# Substitutions in a nanobody against a HicB-like antitoxin

The target is a bacterial protein containing a HicB-like antitoxin domain.

Target sequence: MKKAYPVILSQGEKFIVAYVPDFEINTQGTDIADAIEMARDAIGVVGIDMEDDGESLPEPTAVSAVKVGSAADIVTLVDVDFGEYRRKNDMRAVKKNCTIPSWLNFEAEKAGVNFSAILTAALKNELKIQSR

Starting nanobody, numbered sequentially along the chain: EVKLVESGGGLVQPGGSLRLSCAASGFKAGYYAMGWYRQTPGKQRDLVADIFYGGSINYGDSVKGRFTISRDNTKNTVYLQMNSLKPEDTAVYYCARPIYKYGEYTYYWGQGTQVTVSS

Predicted complex (target, then binder):
Amino acid sequence: MKKAYPVILSQGEKFIVAYVPDFEINTQGTDIADAIEMARDAIGVVGIDMEDDGESLPEPTAVSAVKVGSAADIVTLVDVDFGEYRRKNDMRAVKKNCTIPSWLNFEAEKAGVNFSAILTAALKNELKIQSR
Amino acid sequence: EVKLVESGGGLVQPGGSLRLSCAASGFKAGYYAMGWYRQTPGKQRDLVADIFYGGSINYGDSVKGRFTISRDNTKNTVYLQMNSLKPEDTAVYYCARPIYKYGEYTYYWGQGTQVTVSS
């Protein structure tokens, strides 16, 4: 489900500050595009967390009703696909049954390795995923 | 109800290290801007460090290279690692959640923890 929320962009000293009134979120970016991307991501993550806690998403404030602190501030609309953010943020652990050679299992247990951590690291490397 | 509780302050000799902790409750600290501020008697609270959603960090000029802000979202806790401490770092340190709106900052503040650097 998609919704569009107003975001207020203000020039900070080193960064563009983004404020999302409906969620009371502040973030910042190195430029306007980065600040919008940060705001979109924050709305998506916070919104799915609210729904998981049994809360309804806030209804977007109309752009015409948004207050700003300066005439230089920019008001923009940021669309968010909450279904996409749910898929992206699914960090649940799952069990996988697998078979390894008996001699290798013996050596691994003797060395006290963490099988889950090793498998996770190997999958990240195989799939070229660095940050999860 | 937003609540912030600082810990880890104390007396330390110059050149020493401390780590401050800020335990947050009533909200998920990883979703919001969080910061450390300090105040000496007779002065305003000054930014020491803050960390924004997505991990961007600001430091006050006097602490760059010596202090590190970080957070652990699984513990809902924000940290300030303070190294190479100087007598000028003596202050009450406050954890805060800043909110910038309508051209102004408002804050949820913790109680503060005293850091004293003296020989």

All structures and binding outcomes described here are predicted by computation rather than measured.

## Y100→V

Grafting Y100→V onto the starting design leaves its predicted grip on the target about the same. In the binder's CDR3, Y100 rests against target S10 and forms a backbone hydrogen bond to target N26. Valine instead lies against target Y19 and bonds to it through the backbone. Neighbouring contacts shift too: binder P98 takes over the bond to N26, while binder K101 leaves Y19. These exchanges may roughly cancel, and the starting design remains the running best.

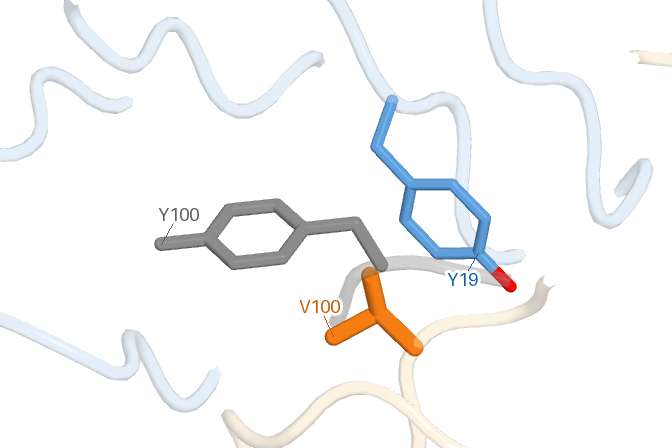
Y100→V near target Y19, with the old binder laid onto the new pose, the old side chain in gray, the new one in orange and the target residue in blue. These views use one predicted model apiece and draw its polar contacts as dashes; the text follows the consensus of the predictions, so the two can differ.

## K101→E

K101→E is predicted to make little difference to binding. The CDR3 lysine lies against target Y19, whereas glutamate only grazes that ring, and binder Y100 now packs there. This compensation may explain why reversing the charge costs so little. The substitution is not kept.

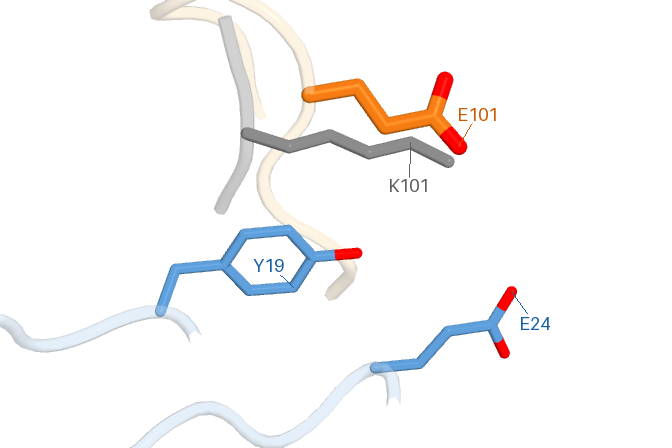
K101→E, shown with target Y19 and E24.

## Y53→G

With the running best as the baseline, Y53→G lowers predicted affinity. This CDR2 tyrosine packs against D41 and A42 in a target helix, hydrogen-bonds to D41 and makes a backbone hydrogen bond to target T27. The glycine variant cannot be placed reliably, so its contacts are unknown. Losing the ring and making the loop more flexible are both plausible costs, and tyrosine stays.

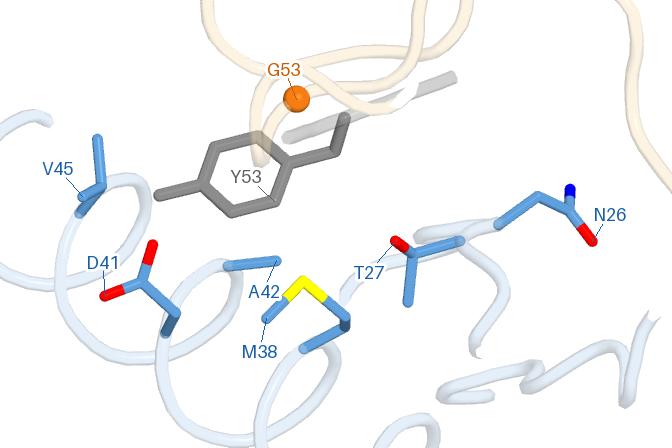
Y53→G, shown with target T27, M38, D41 and A42 among the surrounding residues.

## F52→Y/P98→S

Against the target, the F52→Y/P98→S form is predicted to perform better than the running best. In CDR2, F52 covers the target strand residues T27 and Q28, and tyrosine extends this coverage to N26. In CDR3, position 98 only brushes N26 as either proline or serine. Elsewhere, binder S56 gains packing with target F15 and binder I99 with target E24, while binder Y53 loses its backbone bond to T27 and binder Y100 leaves target S10.

Broader coverage of the strand could account for the gain, but so could releasing the proline's constraint on CDR3. Both substitutions are carried forward.

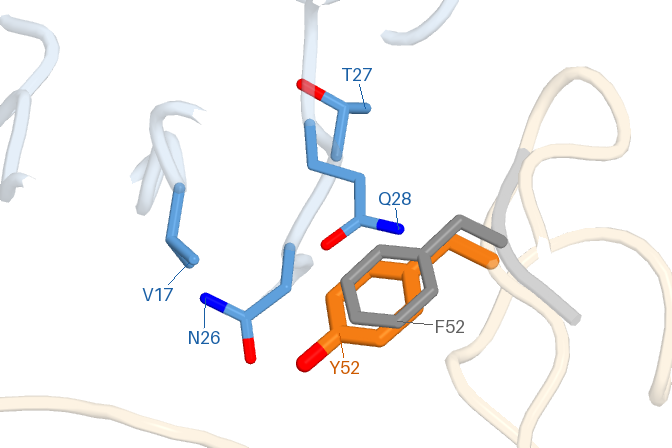
F52→Y, shown with target V17, N26, T27 and Q28.

## Y31→H/Y100→I

Binding is next computed for Y31→H/Y100→I, which weakens it. In CDR1, Y31 lies across V45, V46 and D49 of the target helix. The smaller histidine hydrogen-bonds to D49 but no longer reaches V45. In CDR3, isoleucine preserves the backbone bond to target N26 but lacks the packing that Y100 now makes with target V17.

Binder S56 also loses its packing with target F15 and its bond to target Q28. New salt bridges, from binder K28 to target D53 and from binder K101 to target E24, apparently fail to compensate. The cost cannot be assigned to either substitution alone, and neither is kept.

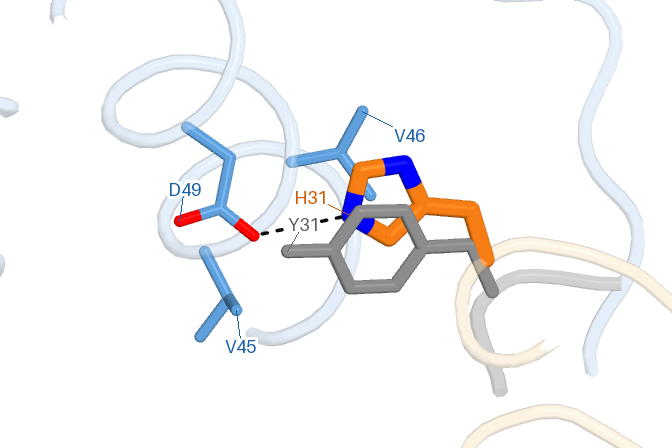
Y31→H, shown with target V45, V46 and D49.

## Y31→S

Introducing Y31→S into the running best greatly loosens its predicted grip. Serine gives up the tyrosine's packing against target V45, V46 and D49, leaving only glancing contact with target I25, V46 and D49, although binder Y53 gains hydrogen bonds elsewhere. The likely reason for the loss is that a short polar side chain cannot cover the hydrophobic valines as an aromatic ring does. Y31 is retained.

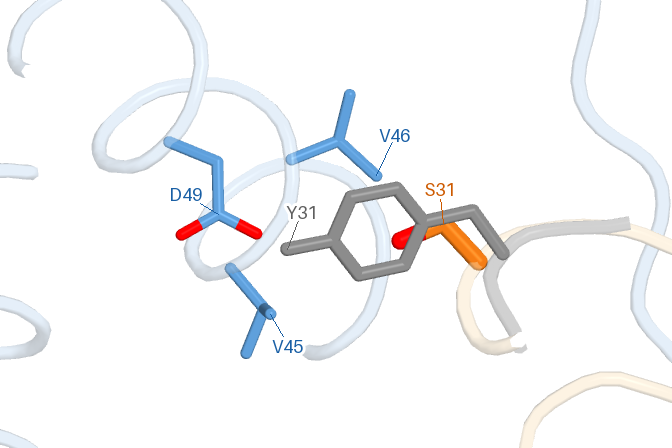
Y31→S, shown with target V45, V46 and D49.

## Y52→W

Y52→W is a predicted improvement in binding. Tryptophan keeps the tyrosine's contacts with target N26, T27 and Q28 and also reaches V17 on another target strand. Binder Y32 loses its packing with target I25, and binder I99 with target E24. The larger indole ring probably buries enough additional surface to outweigh these losses, and the variant becomes the running best.

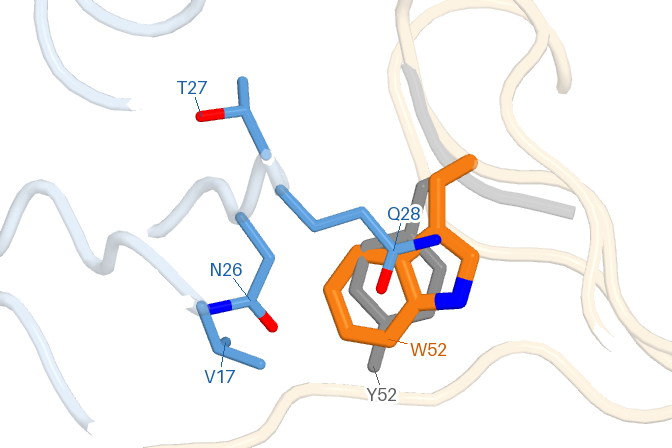
Y52→W, shown with target V17, N26, T27 and Q28.

## K101→R

Relative to the running best, K101→R keeps predicted affinity near baseline. Arginine preserves the positive charge and the packing against target Y19, and adds a hydrogen bond to that residue, while binder Y102 loses contact with target V68. The new bond may be offset by this loss, or may simply replace a bond to water. Lysine stays.

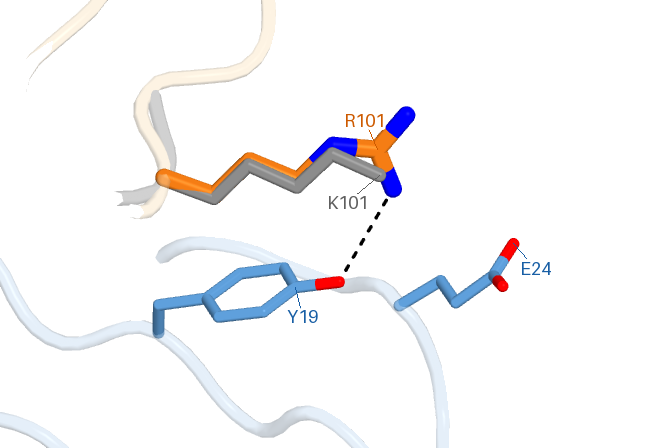
K101→R, shown with target Y19 and E24.

## S56→M

The S56→M form is expected to bind on a par with the running best. In CDR2, serine sits against target F15 and Q28 and hydrogen-bonds to Q28. Methionine gives up that bond but extends the packing to target G29 and T30. Exchanging a polar interaction for wider contact appears to be an even trade, and it is not adopted.

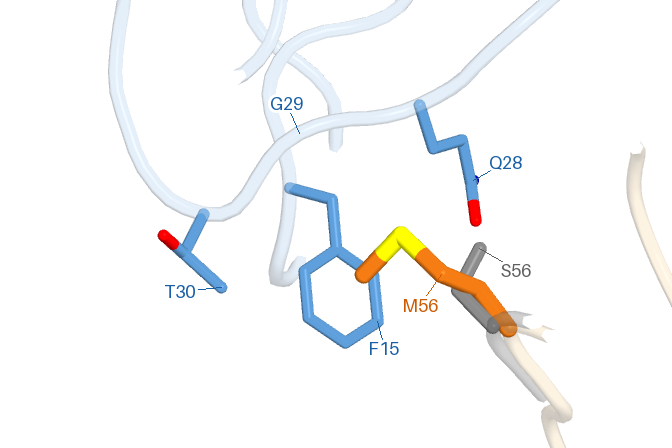
S56→M, shown with target F15, Q28, G29 and T30.

## Y31→D

Y31→D hurts modelled binding. In the running best, Y31 packs against target V45, V46 and D49 and also hydrogen-bonds to D49. Aspartate retains only the V46 packing and brings a negative charge close to that of D49. Repulsion probably contributes, although reduced coverage of the helix is the feature shared with the histidine and serine variants. The substitution is discarded.

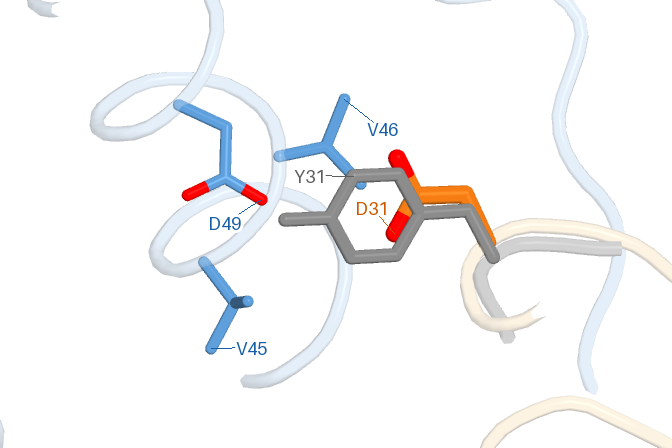
Y31→D, shown with target V45, V46 and D49.

## Y53→N/S56→N

Grafting Y53→N/S56→N onto the running best sharply loosens its predicted grip. Binder Y53 nestles among target T27, M38, D41 and A42 and hydrogen-bonds to D41, whereas asparagine offers only a backbone bond to T27. At binder position 56, asparagine stays against target F15 and bonds to the backbone of target Q28, but no longer packs against that residue.

The larger loss of contact is at position 53, which suggests that the missing ring matters most, although this pair cannot establish it. Neither substitution is kept.

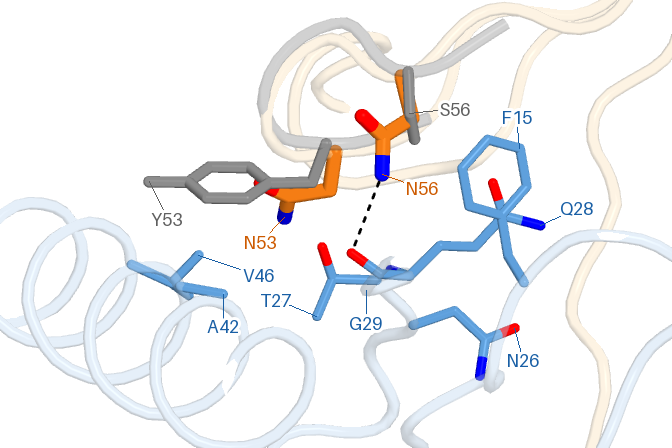
Y53→N/S56→N, shown with target residues including F15, T27, Q28 and A42.

## Y31→D/Y53→F

Y31→D/Y53→F is predicted to impair binding severely. Binder D31 again packs only against target V46 and sits near the like charge of target D49. Phenylalanine at binder position 53 remains against target T27, D41 and A42, and gains contact with V45 and a backbone bond to T27. However, it loses the packing with target M38 and the hydrogen bond to D41.

Because Y31→D alone is less damaging on the same background, Y53→F appears to add a cost, plausibly through loss of the hydroxyl. Both tyrosines stay.

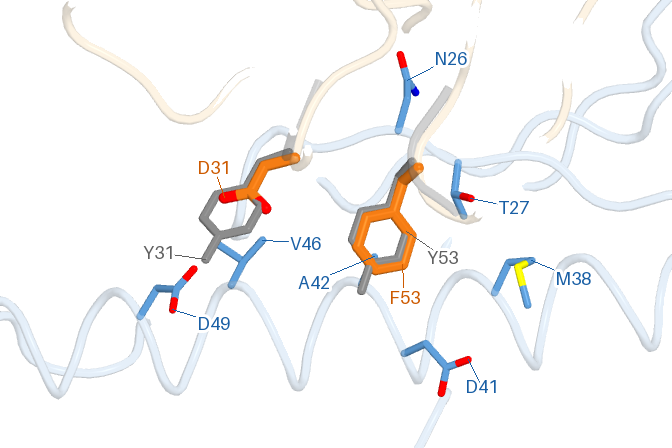
Y31→D/Y53→F, shown with target residues including T27, M38, D41, A42, V46 and D49.

## I99→W

With the running best as the baseline, I99→W lowers computed affinity. The CDR3 isoleucine packs against target Y19, whereas tryptophan only skims Y19 and N26 despite its size. Binder Y32 regains contact with target I25, evidently without making up the difference. The bulky, flat ring seems to fit this site less well than the branched side chain, and isoleucine is retained.

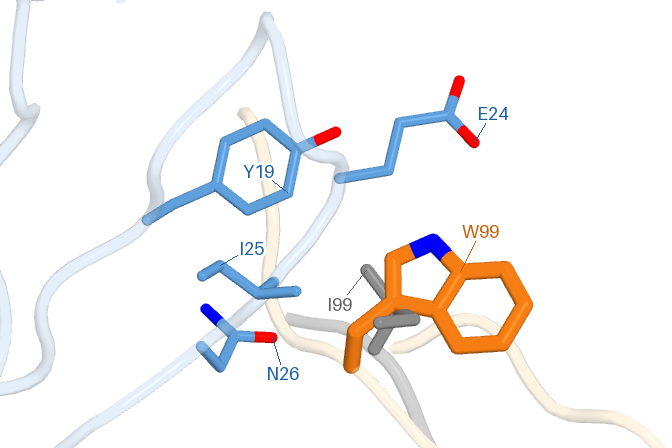
I99→W, shown with target Y19, E24, I25 and N26.

## S98→R

Against the target, the S98→R form is predicted to perform worse than the running best. Neither side chain at this CDR3 position makes more than marginal contact with target N26. The differences lie elsewhere: binder I99 gains packing with target E24, while binder S56 and N58 lose theirs with target F15. Arginine may alter how the nanobody sits, but its own contacts do not explain the result. Serine stays.

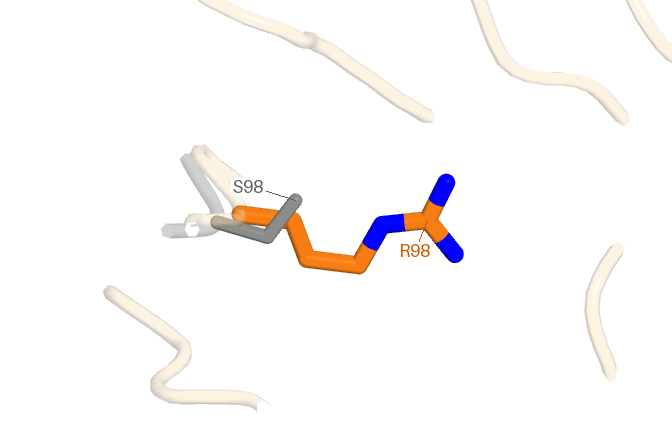
S98→R, with no target residue near enough to be drawn.

## A33→V

Binding is computed for A33→V, which strengthens it. The CDR1 alanine has no consistent contact with the target, and valine only brushes target N26. Binder I99 gains packing with target E24, while binder Y31 loses its hydrogen bond to target D49. These changes offer no clear explanation, although the larger side chain might help support the neighbouring loops. The substitution is carried forward.

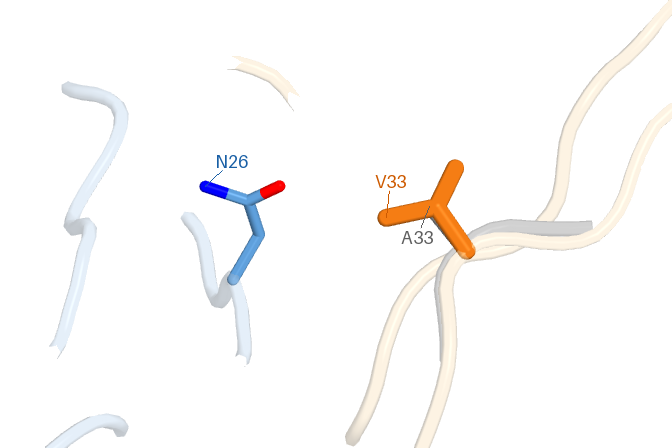
A33→V, shown with target N26.

## A33→V/F52→W/P98→S

The best design overall combines A33→V/F52→W/P98→S, with position 52 reaching tryptophan by way of tyrosine. It is predicted to bind far better than the starting nanobody, and its interface is modelled with confidence.

Final sequence: EVKLVESGGGLVQPGGSLRLSCAASGFKAGYYVMGWYRQTPGKQRDLVADIWYGGSINYGDSVKGRFTISRDNTKNTVYLQMNSLKPEDTAVYYCARSIYKYGEYTYYWGQGTQVTVSS

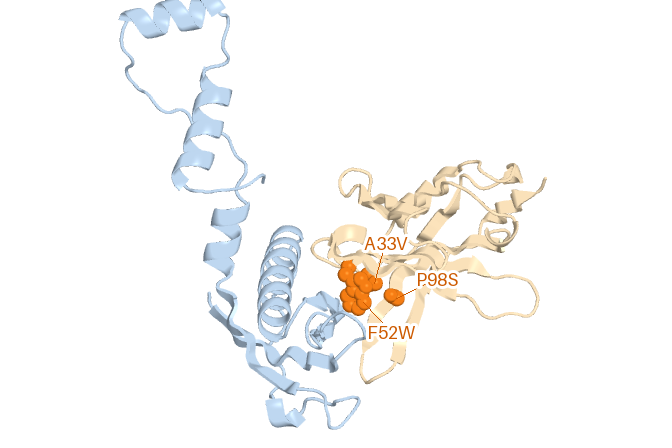
The whole final complex, with the target in pale blue, the binder in pale orange and the side chains that differ from the start as orange spheres.

## What the target wants from a binder

The predictions favor aromatic side chains at binder positions 31, 52 and 53. Y31 covers V45, V46 and D49 on the target helix, beside a salt bridge from binder K28 to D49. Y53 spans target T27, M38, D41 and A42, and both its ring and its hydrogen bond to D41 appear useful. At position 52, tryptophan is the most favorable of the rings examined, reaching across target V17 and the strand from N26 to Q28.

In CDR3, isoleucine is favored over tryptophan at position 99, against target Y19 and E24. Binder Y100 adds packing with target V17 and a backbone bond to N26, and binder Y102 rests against target I8, Y19 and K67. Valine is preferred to alanine at binder position 33 despite little direct contact, while the benefit of S98 is never separated from that of F52→Y. There is some latitude elsewhere in the binder, since valine at 100, glutamate or arginine at 101 and methionine at 56 each leave predicted binding about the same.

The predictions argue against shrinking either Y31 or Y53, placing a negative charge beside target D49, and introducing arginine at 98 or tryptophan at 99. Extra bulk or an extra polar bond is no guarantee of a gain, and the favored designs all preserve aromatic coverage of the target's helix and the adjoining strand.